Biochemist: The target is the collagenase NC10/endostatin domain-containing protein from Neognathae birds: MGRGGQLSPDRPPCPSQRQTWVFRSKELMLRSGSSVPEGSLVYVQEGSNAFLRTPRGWSRLLVPCWEWGREGATMWLAPPNCSSALRLVALNVPLSGDMSGIRGADLQCYRQSQEARLYGTFRAFLSAPSQDLASIVKRTDRTLPIVNLKGQLLARSWSSLLQSQAGAAPRSPIYTFNGRNVLTDALWPRRLAWHGSTPRGGHAQRRDCQGWRSSGPGGGLAAPLGQGRLLAGRRHNCSEALVVLCVEVAFPYRHMW

The starting nanobody, numbered sequentially along its chain, is: QVQLQESGGGLVQPGGSLRLSCAASGFTSSILAMRWYRQAPGEEREFVAFIAVNSSSTNYADSVKGRFTISRDNGKNTLYLQMNSLKPEDTAVYFCVADLNSGSSSWGQGTQVTVSS

Backbone model:
């Protein structure tokens, strides 16, 4: 809930498609309803809340920190009262072990996140000689919960996601960027995800499809989804097309305001 | 929207071969992946094969591995299924499926394949 603080009187509205309205309080916003065009985004400083002007009045928006950073920082507004989490998302189609390396896999995470209008940074959930999976999330973010695209909890933290300890909560769905549930959708009949990692999230030598550049008969480590241990599993033939996960590695809230 | 039309089905002897085709029309640029499914009389539909449009990634059901090959033409508007070493158990209606970037899928009307001894 909420954004804001105590500020000077509200500014007059701007008549543009990118118009954002700012009110000091919810009470002022409500009294100004006839002046705010339908579809306008409204920020209320007291309580740091965002609202949408609807035909029937107002709808309060629950805005994750990563979405606010793009709009709020551009407008020099206070950050919203939001929960920080890192999102875990699957690529829209399964891939073989030839992803053109980590850079190719990261590029697909980037492109698909942009197509889905997700404005965080997403990196491939993979280890390779150039990169340990455990290291792609910076230390200060490793205590953040990991969620799916609907905000449902997947792991209490980056560390618990990688360690896969017994007693984890029931597994929520893992969604692709375009909204398919990889645990139930027929596009992924084997429910397996590539990772190429040791149980601690380090690079598993010779178990990464030659750095994710081969779809040949070699091997890559992959784990069954829906069983709570993302870095468990066995070697699979790199010709198999399996789930590739992307993790939000940071959405830096800029300390501009 | 995407429309799919299968063709190439027919009657074939055990051990024979058939090549199924699936022509895609409409908004074909939205297609991310294509699949073949089949449904035998009295059975549920079963996955047969998958191909990703932008990569060469494929998957096959265990029951058809080594015998069936999924492919696409250079124009990327036609999907094929080459079926070799056919068995009576392969008798089914075969459906073409297109998986769209919206997260939905389009299905063809199916083509009958019969393998009779």
């Amino acid at each position: 809930m909420g954004r804001g603080g105590q500020l000077s009187p509200d500014r007059p509205p701007c008549p543009s498609q990118r118009q954002t309205w700012v009110f000091r309080s919810k009470e002022l916003m409500l009294r100004s309803g006839s002046s705010v065009p339908e579809g306008s985004l409204v920020y209320v400083q007291e309580g740091s809340n965002a609202f949408l002007r609807t035909p029937r009045g107002w709808s309060r928006l629950l805005v994750p920190c990563w979405e606010w950073g793009r709009e709020g920082a551009t407008m020099w507004l206070a950050p919203p009262n939001c929960s920080s989490a890192l999102r875990l998302v699957a690529l829209n189609v399964p891939l073989s072990g030839d992803m053109s390396g980590i850079r190719g896999a990261d590029l697909q995470c980037y492109r698909q996140s942009q197509e889905a209008r997700l404005y965080g940074t997403f990196r491939a959930f993979l280890s390779a000689p150039s990169q340990d999976l455990a290291s792609i999330v910076k230390r200060t973010d490793r205590t953040l919960p990991i969620v799916n695209l609907k905000g449902q909890l997947l792991a209490r933290s980056w560390s618990s996601l990688l360690q896969s300890q017994a007693g984890a909560a029931p597994r929520s769905p893992i969604y692709t960027f375009n909204g398919r549930n990889v645990l139930t959708d027929a596009l992924w009949p084997r429910r397996l995800a590539w990772h190429g990692s040791t149980p601690r999230g380090g690079h598993a030598q010779r178990r990464d499809c030659q750095g994710w550049r081969s779809s040949g008969p070699g091997g890559g480590l992959a784990a069954p989804l829906g069983q709570g241990r993302l870095l468990a599993g066995r070697r699979h033939n790199c010709s198999e097309a399996l789930v590739v996960l992307c993790v939000e590695v940071a959405f830096p809230y800029r300390h501009m305001w | 929207q995407v429309q799919l039309q299968e063709s190439g089905g027919g009657l074939v002897q055990p051990g024979g071969s058939l090549r199924l085709s699936c022509a895609a029309s409409g908004f074909t640029s939205s297609i991310l992946a294509m699949r073949w499914y089949r449904q035998a009389p009295g059975e549920e539909r079963e996955f047969v094969a998958f191909i990703a449009v932008n990569s060469s990634s494929t998957n096959y059901a265990d029951s058809v591995k080594g015998r069936f090959t999924i492919s696409r033409d250079n124009g990327k508007n036609t999907l094929y299924l080459q079926m070799n070493s056919l068995k009576p158990e392969d008798t089914a209606v075969y459906f073409c499926v297109a998986d769209l970037n919206s997260g939905s899928s389009s299905w063809g009307q199916g083509t009958q394949v019969t393998v009779s001894s």

Structural biologist: All the structures and changes in binding here are predictions, not measurements.

Biochemist: The binder's S55, in CDR2, only grazes the target's L95. Is the S55G mutant a stronger or a weaker candidate?

Structural biologist: Weaker, the prediction says. Glycine makes no lasting contact, and its flexibility may loosen the loop.

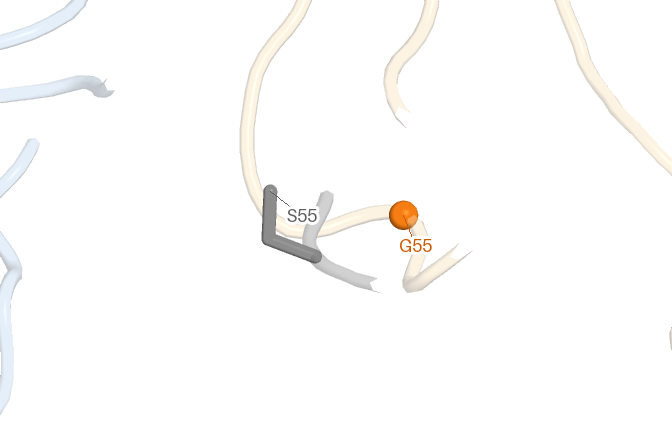
S55G, with the old binder laid onto the new pose and no target residue close enough to draw; in close-ups, old side chains are gray, new ones orange and target residues blue. The close-ups each come from a single predicted structure, whose polar contacts are dashed; the text goes by what most predictions agree on, which may be fewer bonds.

Biochemist: G103, in CDR3, brushes the target's N178 and R180. Where does G103Y land relative to the working design?

Structural biologist: Far below it in predicted binding, with no dependable placement on the target. The loop may have no room for a ring there.

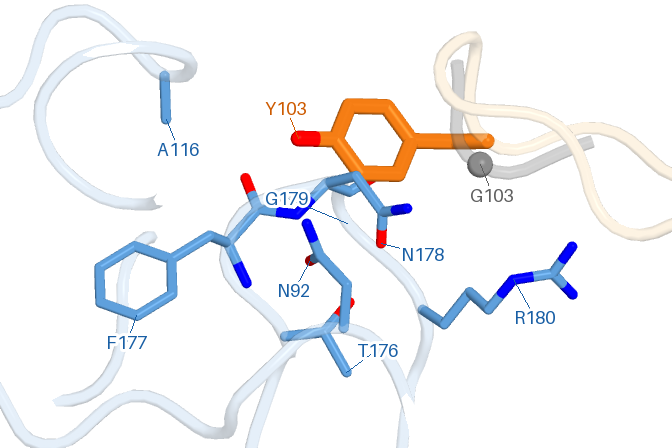
G103Y laid onto the earlier pose, near target residues N178, G179 and R180.

Biochemist: S57, in CDR2, hydrogen-bonds to the backbone of the target's S96. Will S57W let the binder engage more strongly?

Structural biologist: No, much less strongly, by prediction, and its position becomes uncertain. Tryptophan removes the hydroxyl and is probably too bulky so near the target's backbone.

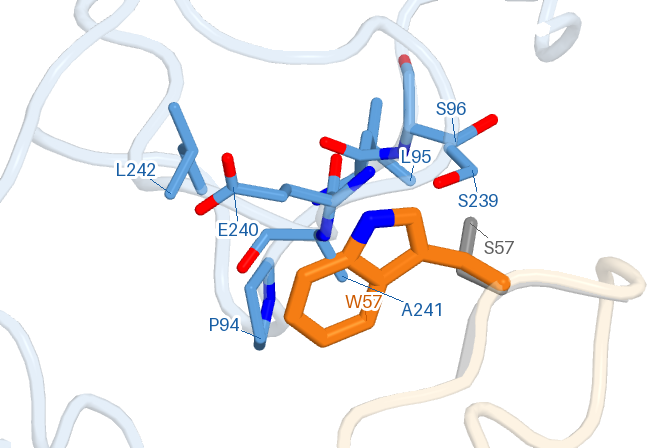
S57W laid onto the earlier pose, near target residues P94, L95, S96 and A241.

Biochemist: Back to G103, beside the target's N178 and R180. Would ordering G103E give me a better binder?

Structural biologist: No, it is expected to be far worse, with no reliable binding geometry despite the arginine nearby. Since tyrosine also fares badly, I infer a need for glycine's small size or backbone freedom.

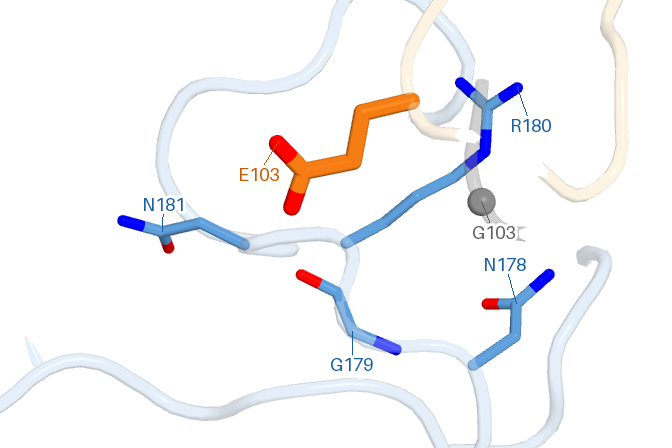
G103E with target residues N178, G179, R180 and N181.

Biochemist: The binder's R35 rests against the target's L187, close to the like charge of R180, while G103 skims N178 and R180. Is R35W+G103Y stronger or weaker?

Structural biologist: Much weaker, it seems from the model, which cannot place it convincingly. G103Y does that alone, so we learn little about R35W.

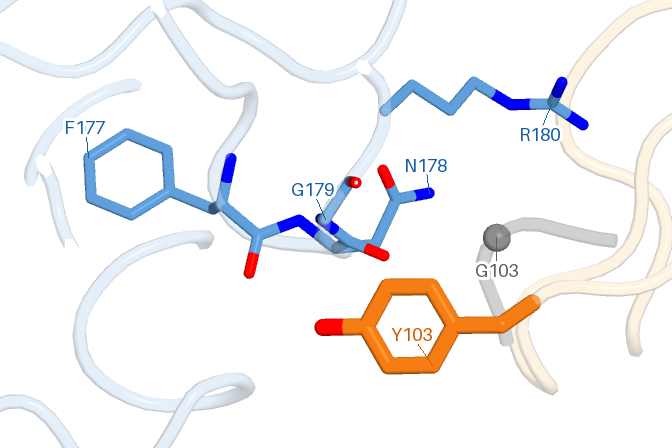
G103Y from the double mutant, laid onto the earlier pose near target residues F177, N178 and R180.

Biochemist: Where does S55F land, given serine's faint contact with the target's L95?

Structural biologist: Above the working design in predicted binding, so we carry it forward. The ring lies against the target's V93, L95 and Q108, probably burying hydrophobic surface that serine leaves exposed.

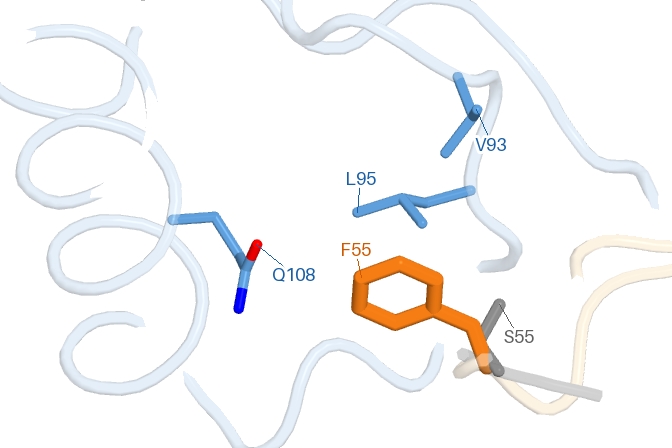
S55F with target residues V93, L95 and Q108.

Biochemist: L32, in CDR1, contacts the target's V93. N59, in CDR2, sits against the target's A241 and hydrogen-bonds to its backbone. Will L32V+N59M engage more strongly?

Structural biologist: No, less strongly, as modelled. Valine still reaches V93, and methionine meets the target's P189 and A241, but the hydrogen bond is gone. That loss or the shorter side chain at 32 could be responsible; this pair cannot separate them.

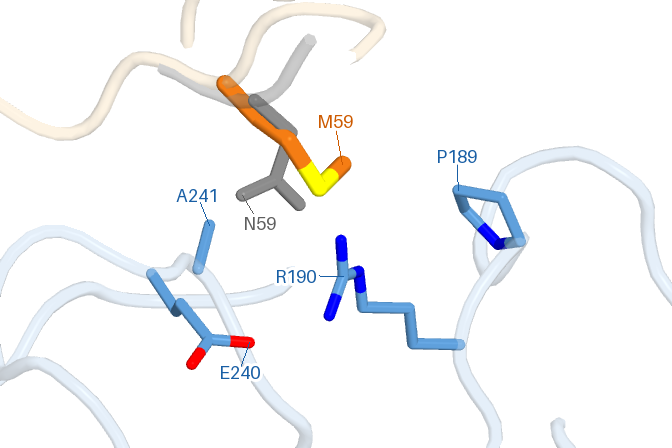
N59M from the double mutant, with target residues P189, R190, E240 and A241.

Biochemist: F55 now covers the target's V93, L95 and Q108. Would ordering F55N give me a better binder?

Structural biologist: No, a worse one is predicted. Asparagine only brushes the target's L95 and D98. The binder's S57 also loses its packing with L95, and N59 its packing with A241. A small polar group seems a poor substitute for the ring.

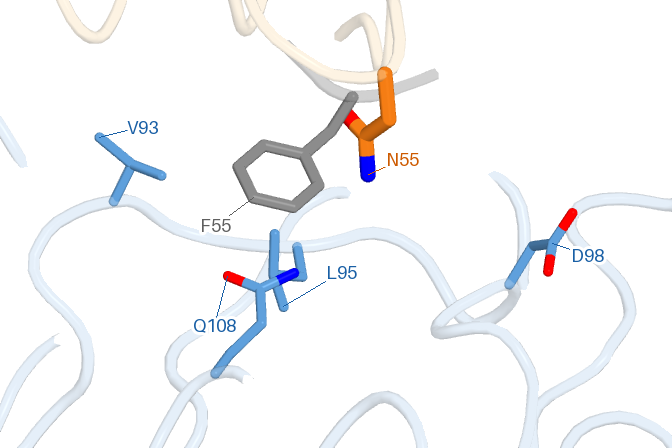
F55N with target residues V93, L95, D98 and Q108.

Biochemist: The binder's L32 leans on the target's V93. Is L32A a stronger or a weaker candidate?

Structural biologist: Far weaker, computationally. Alanine hardly reaches V93, and the binder's N101 loses its backbone hydrogen bond to the target's N178. Leucine may both fill space and brace CDR3.

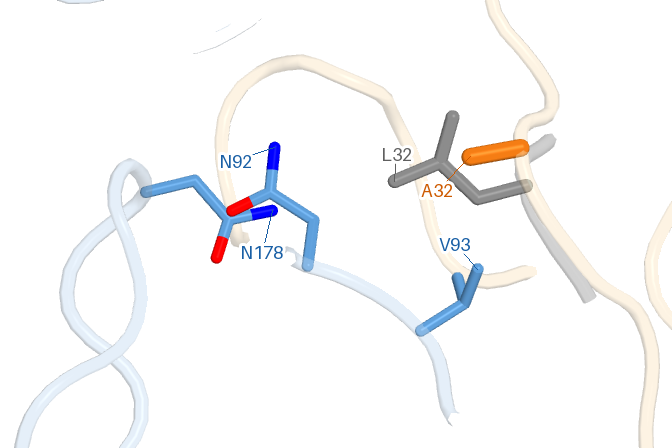
L32A with target residues N92, V93 and N178.

Biochemist: In CDR3, N101 makes that backbone bond to the target's N178, and S105 hydrogen-bonds to the target's R180. Where does N101Q+S105E land?

Structural biologist: Above, in the predictions, and it becomes the working design. Q101 keeps the N178 bond and adds a hydrogen bond to the target's E115. E105 forms a salt bridge with R180, though it also approaches the target's negatively charged D185. The binder's G103 and S104 lose backbone bonds to R180. Longer reach and charge pairing plausibly outweigh those costs, but neither swap can be credited alone.

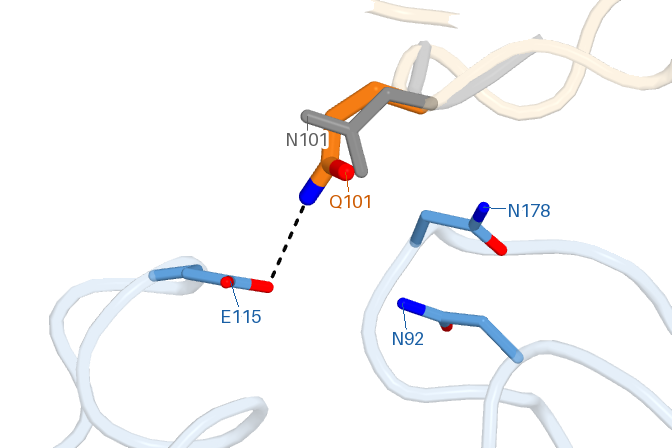
N101Q from the double mutant, with target residues N92, E115 and N178.

Biochemist: The binder's S104 now has just a glancing contact with the target's R180. Will S104M engage more strongly?

Structural biologist: No, about as strongly, by prediction, so serine stays. Methionine likewise only skims R180, apparently finding nothing to nestle into.

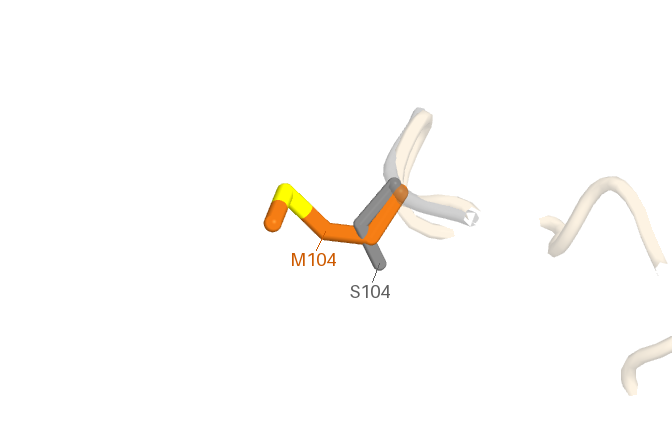
S104M, with no target residue close enough to draw.

Biochemist: N54, in CDR2, has no persistent contact with the target. Would ordering N54I give me a better binder?

Structural biologist: Yes, a better one is expected, and it joins the working design. Isoleucine settles against the target's V93, L95 and Q108. The binder's F55 gains contact with the target's M99, and S57 gains packing with S96. The neighbours at 54 and 55 seem to cover this largely hydrophobic patch more fully together.

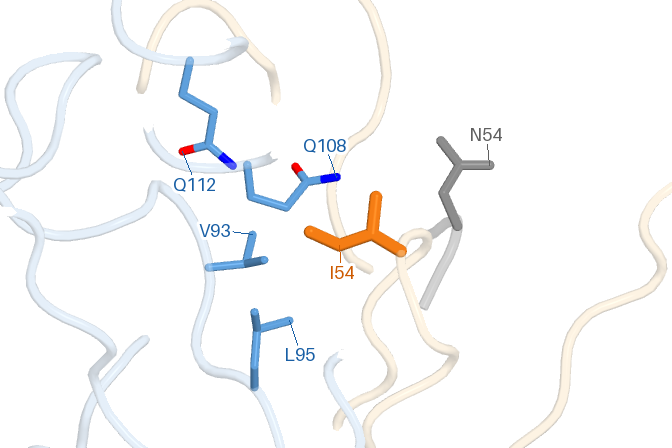
N54I with target residues V93, L95, Q108 and Q112.

Biochemist: L32 currently touches the target's N92 and V93. Is L32H stronger or weaker?

Structural biologist: The model has it far weaker. Histidine keeps N92 but loses V93, and the binder's Q101 loses its bond to the target's E115. As with alanine, a CDR3 contact suffers too, suggesting that leucine's shape and hydrophobicity matter beyond its own contacts.

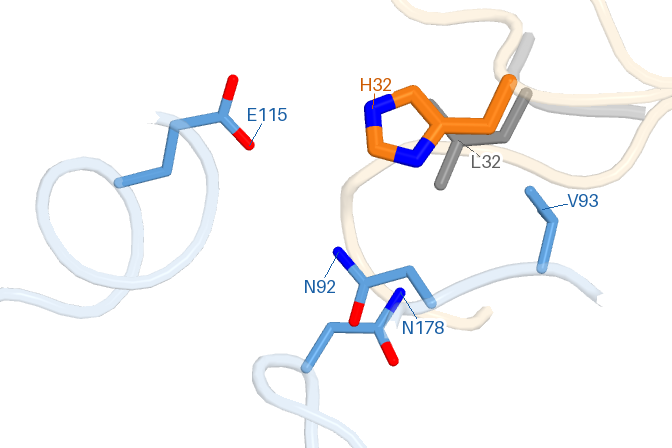
L32H with target residues N92, V93, E115 and N178.

Biochemist: The binder's F55 now lies against the target's L95, M99 and Q108. Where does F55Y land?

Structural biologist: On par in predicted binding, so phenylalanine stays. Tyrosine keeps those contacts and adds hydrogen bonds to the backbone of the target's M99 and G104. They may only repay the cost of taking its hydroxyl out of water.

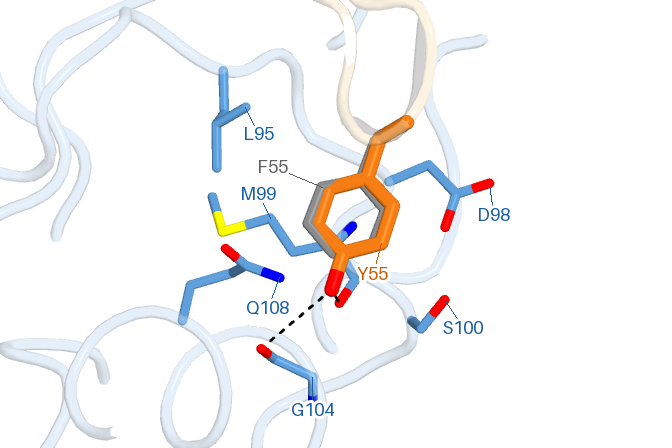
F55Y with target residues L95, M99, G104 and Q108.

Biochemist: A52, in CDR2, lightly touches the target's V93, P94 and L95. Will A52G engage more strongly?

Structural biologist: No, the computed binding is weaker. Glycine holds no contact, and the binder's I54 comes away from the target's V93, L95 and Q108. Alanine probably steadies the loop that presents the isoleucine.

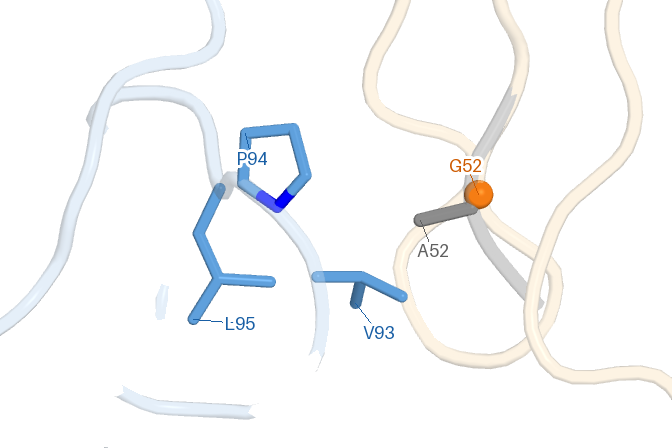
A52G with target residues V93, P94 and L95.

Biochemist: S102, in CDR3, grazes the target's N178. Would ordering S102E give me a better binder?

Structural biologist: No, an equivalent one, as predicted, and the swap is not kept. Glutamate also just grazes N178 and finds no charged partner, so it probably faces solvent.

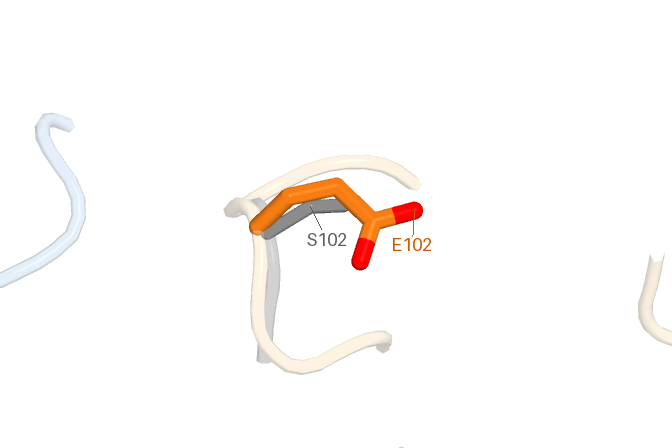
S102E, with no target residue close enough to draw.

Biochemist: The binder's S57 sits against the target's L95 and S96, hydrogen-bonding to both the backbone and side chain of S96. The binder's D99 forms a salt bridge with the target's R180 and contacts L187. Is S57D+D99E stronger or weaker?

Structural biologist: Far weaker, it seems, with no trustworthy predicted complex. Aspartate cannot donate a hydrogen bond as serine does, and the longer glutamate might misalign the salt bridge. Either or both could be to blame.

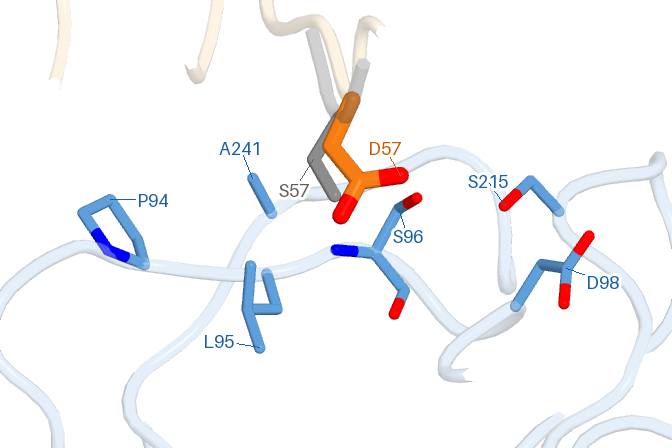
S57D from the double mutant, laid onto the earlier pose near target residues L95, S96 and D98.

Biochemist: Which design is best overall?

Structural biologist: The one carrying N54I+S55F+N101Q+S105E. It is predicted to bind far better than the start, and its interface is modelled with confidence. Its sequence is: QVQLQESGGGLVQPGGSLRLSCAASGFTSSILAMRWYRQAPGEEREFVAFIAVIFSSTNYADSVKGRFTISRDNGKNTLYLQMNSLKPEDTAVYFCVADLQSGSESWGQGTQVTVSS

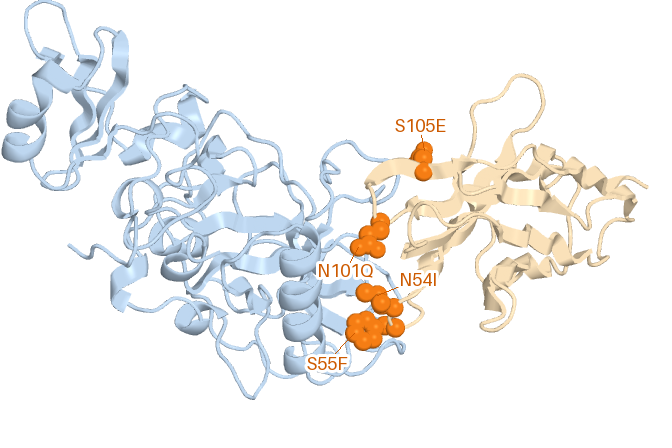
The final complex, with the target pale blue, the binder pale orange and the side chains that differ from the start as orange spheres.

Biochemist: What does this target want from a binder?

Structural biologist: The predictions favor hydrophobic cover for the target's V93, L95, M99 and adjoining Q108. That means isoleucine at binder position 54 and phenylalanine or tyrosine at 55, with alanine at 52 apparently supporting the loop. They also favor leucine at 32, against the target's N92 and V93. The binder's F50, never varied, adds contact with the target's P94, L187 and A241.

Around that core, the preferred design uses well-placed polar groups: serine at 57 for the target's S96, asparagine at 59 for the backbone of A241, glutamine at 101 for E115 and N178, and the acidic D99 and E105 for R180. The support for the choices at 59, 99, 101 and 105 comes from their contacts and from paired swaps, so their individual worth is less certain.

The predictions argue against glycine at 52 or 55, small polar residues at 54 or 55, alanine or histidine at 32, tryptophan at 57, and tyrosine or glutamate in place of G103. Positions 102 and 104 each tolerate the swap tried, with no expected gain.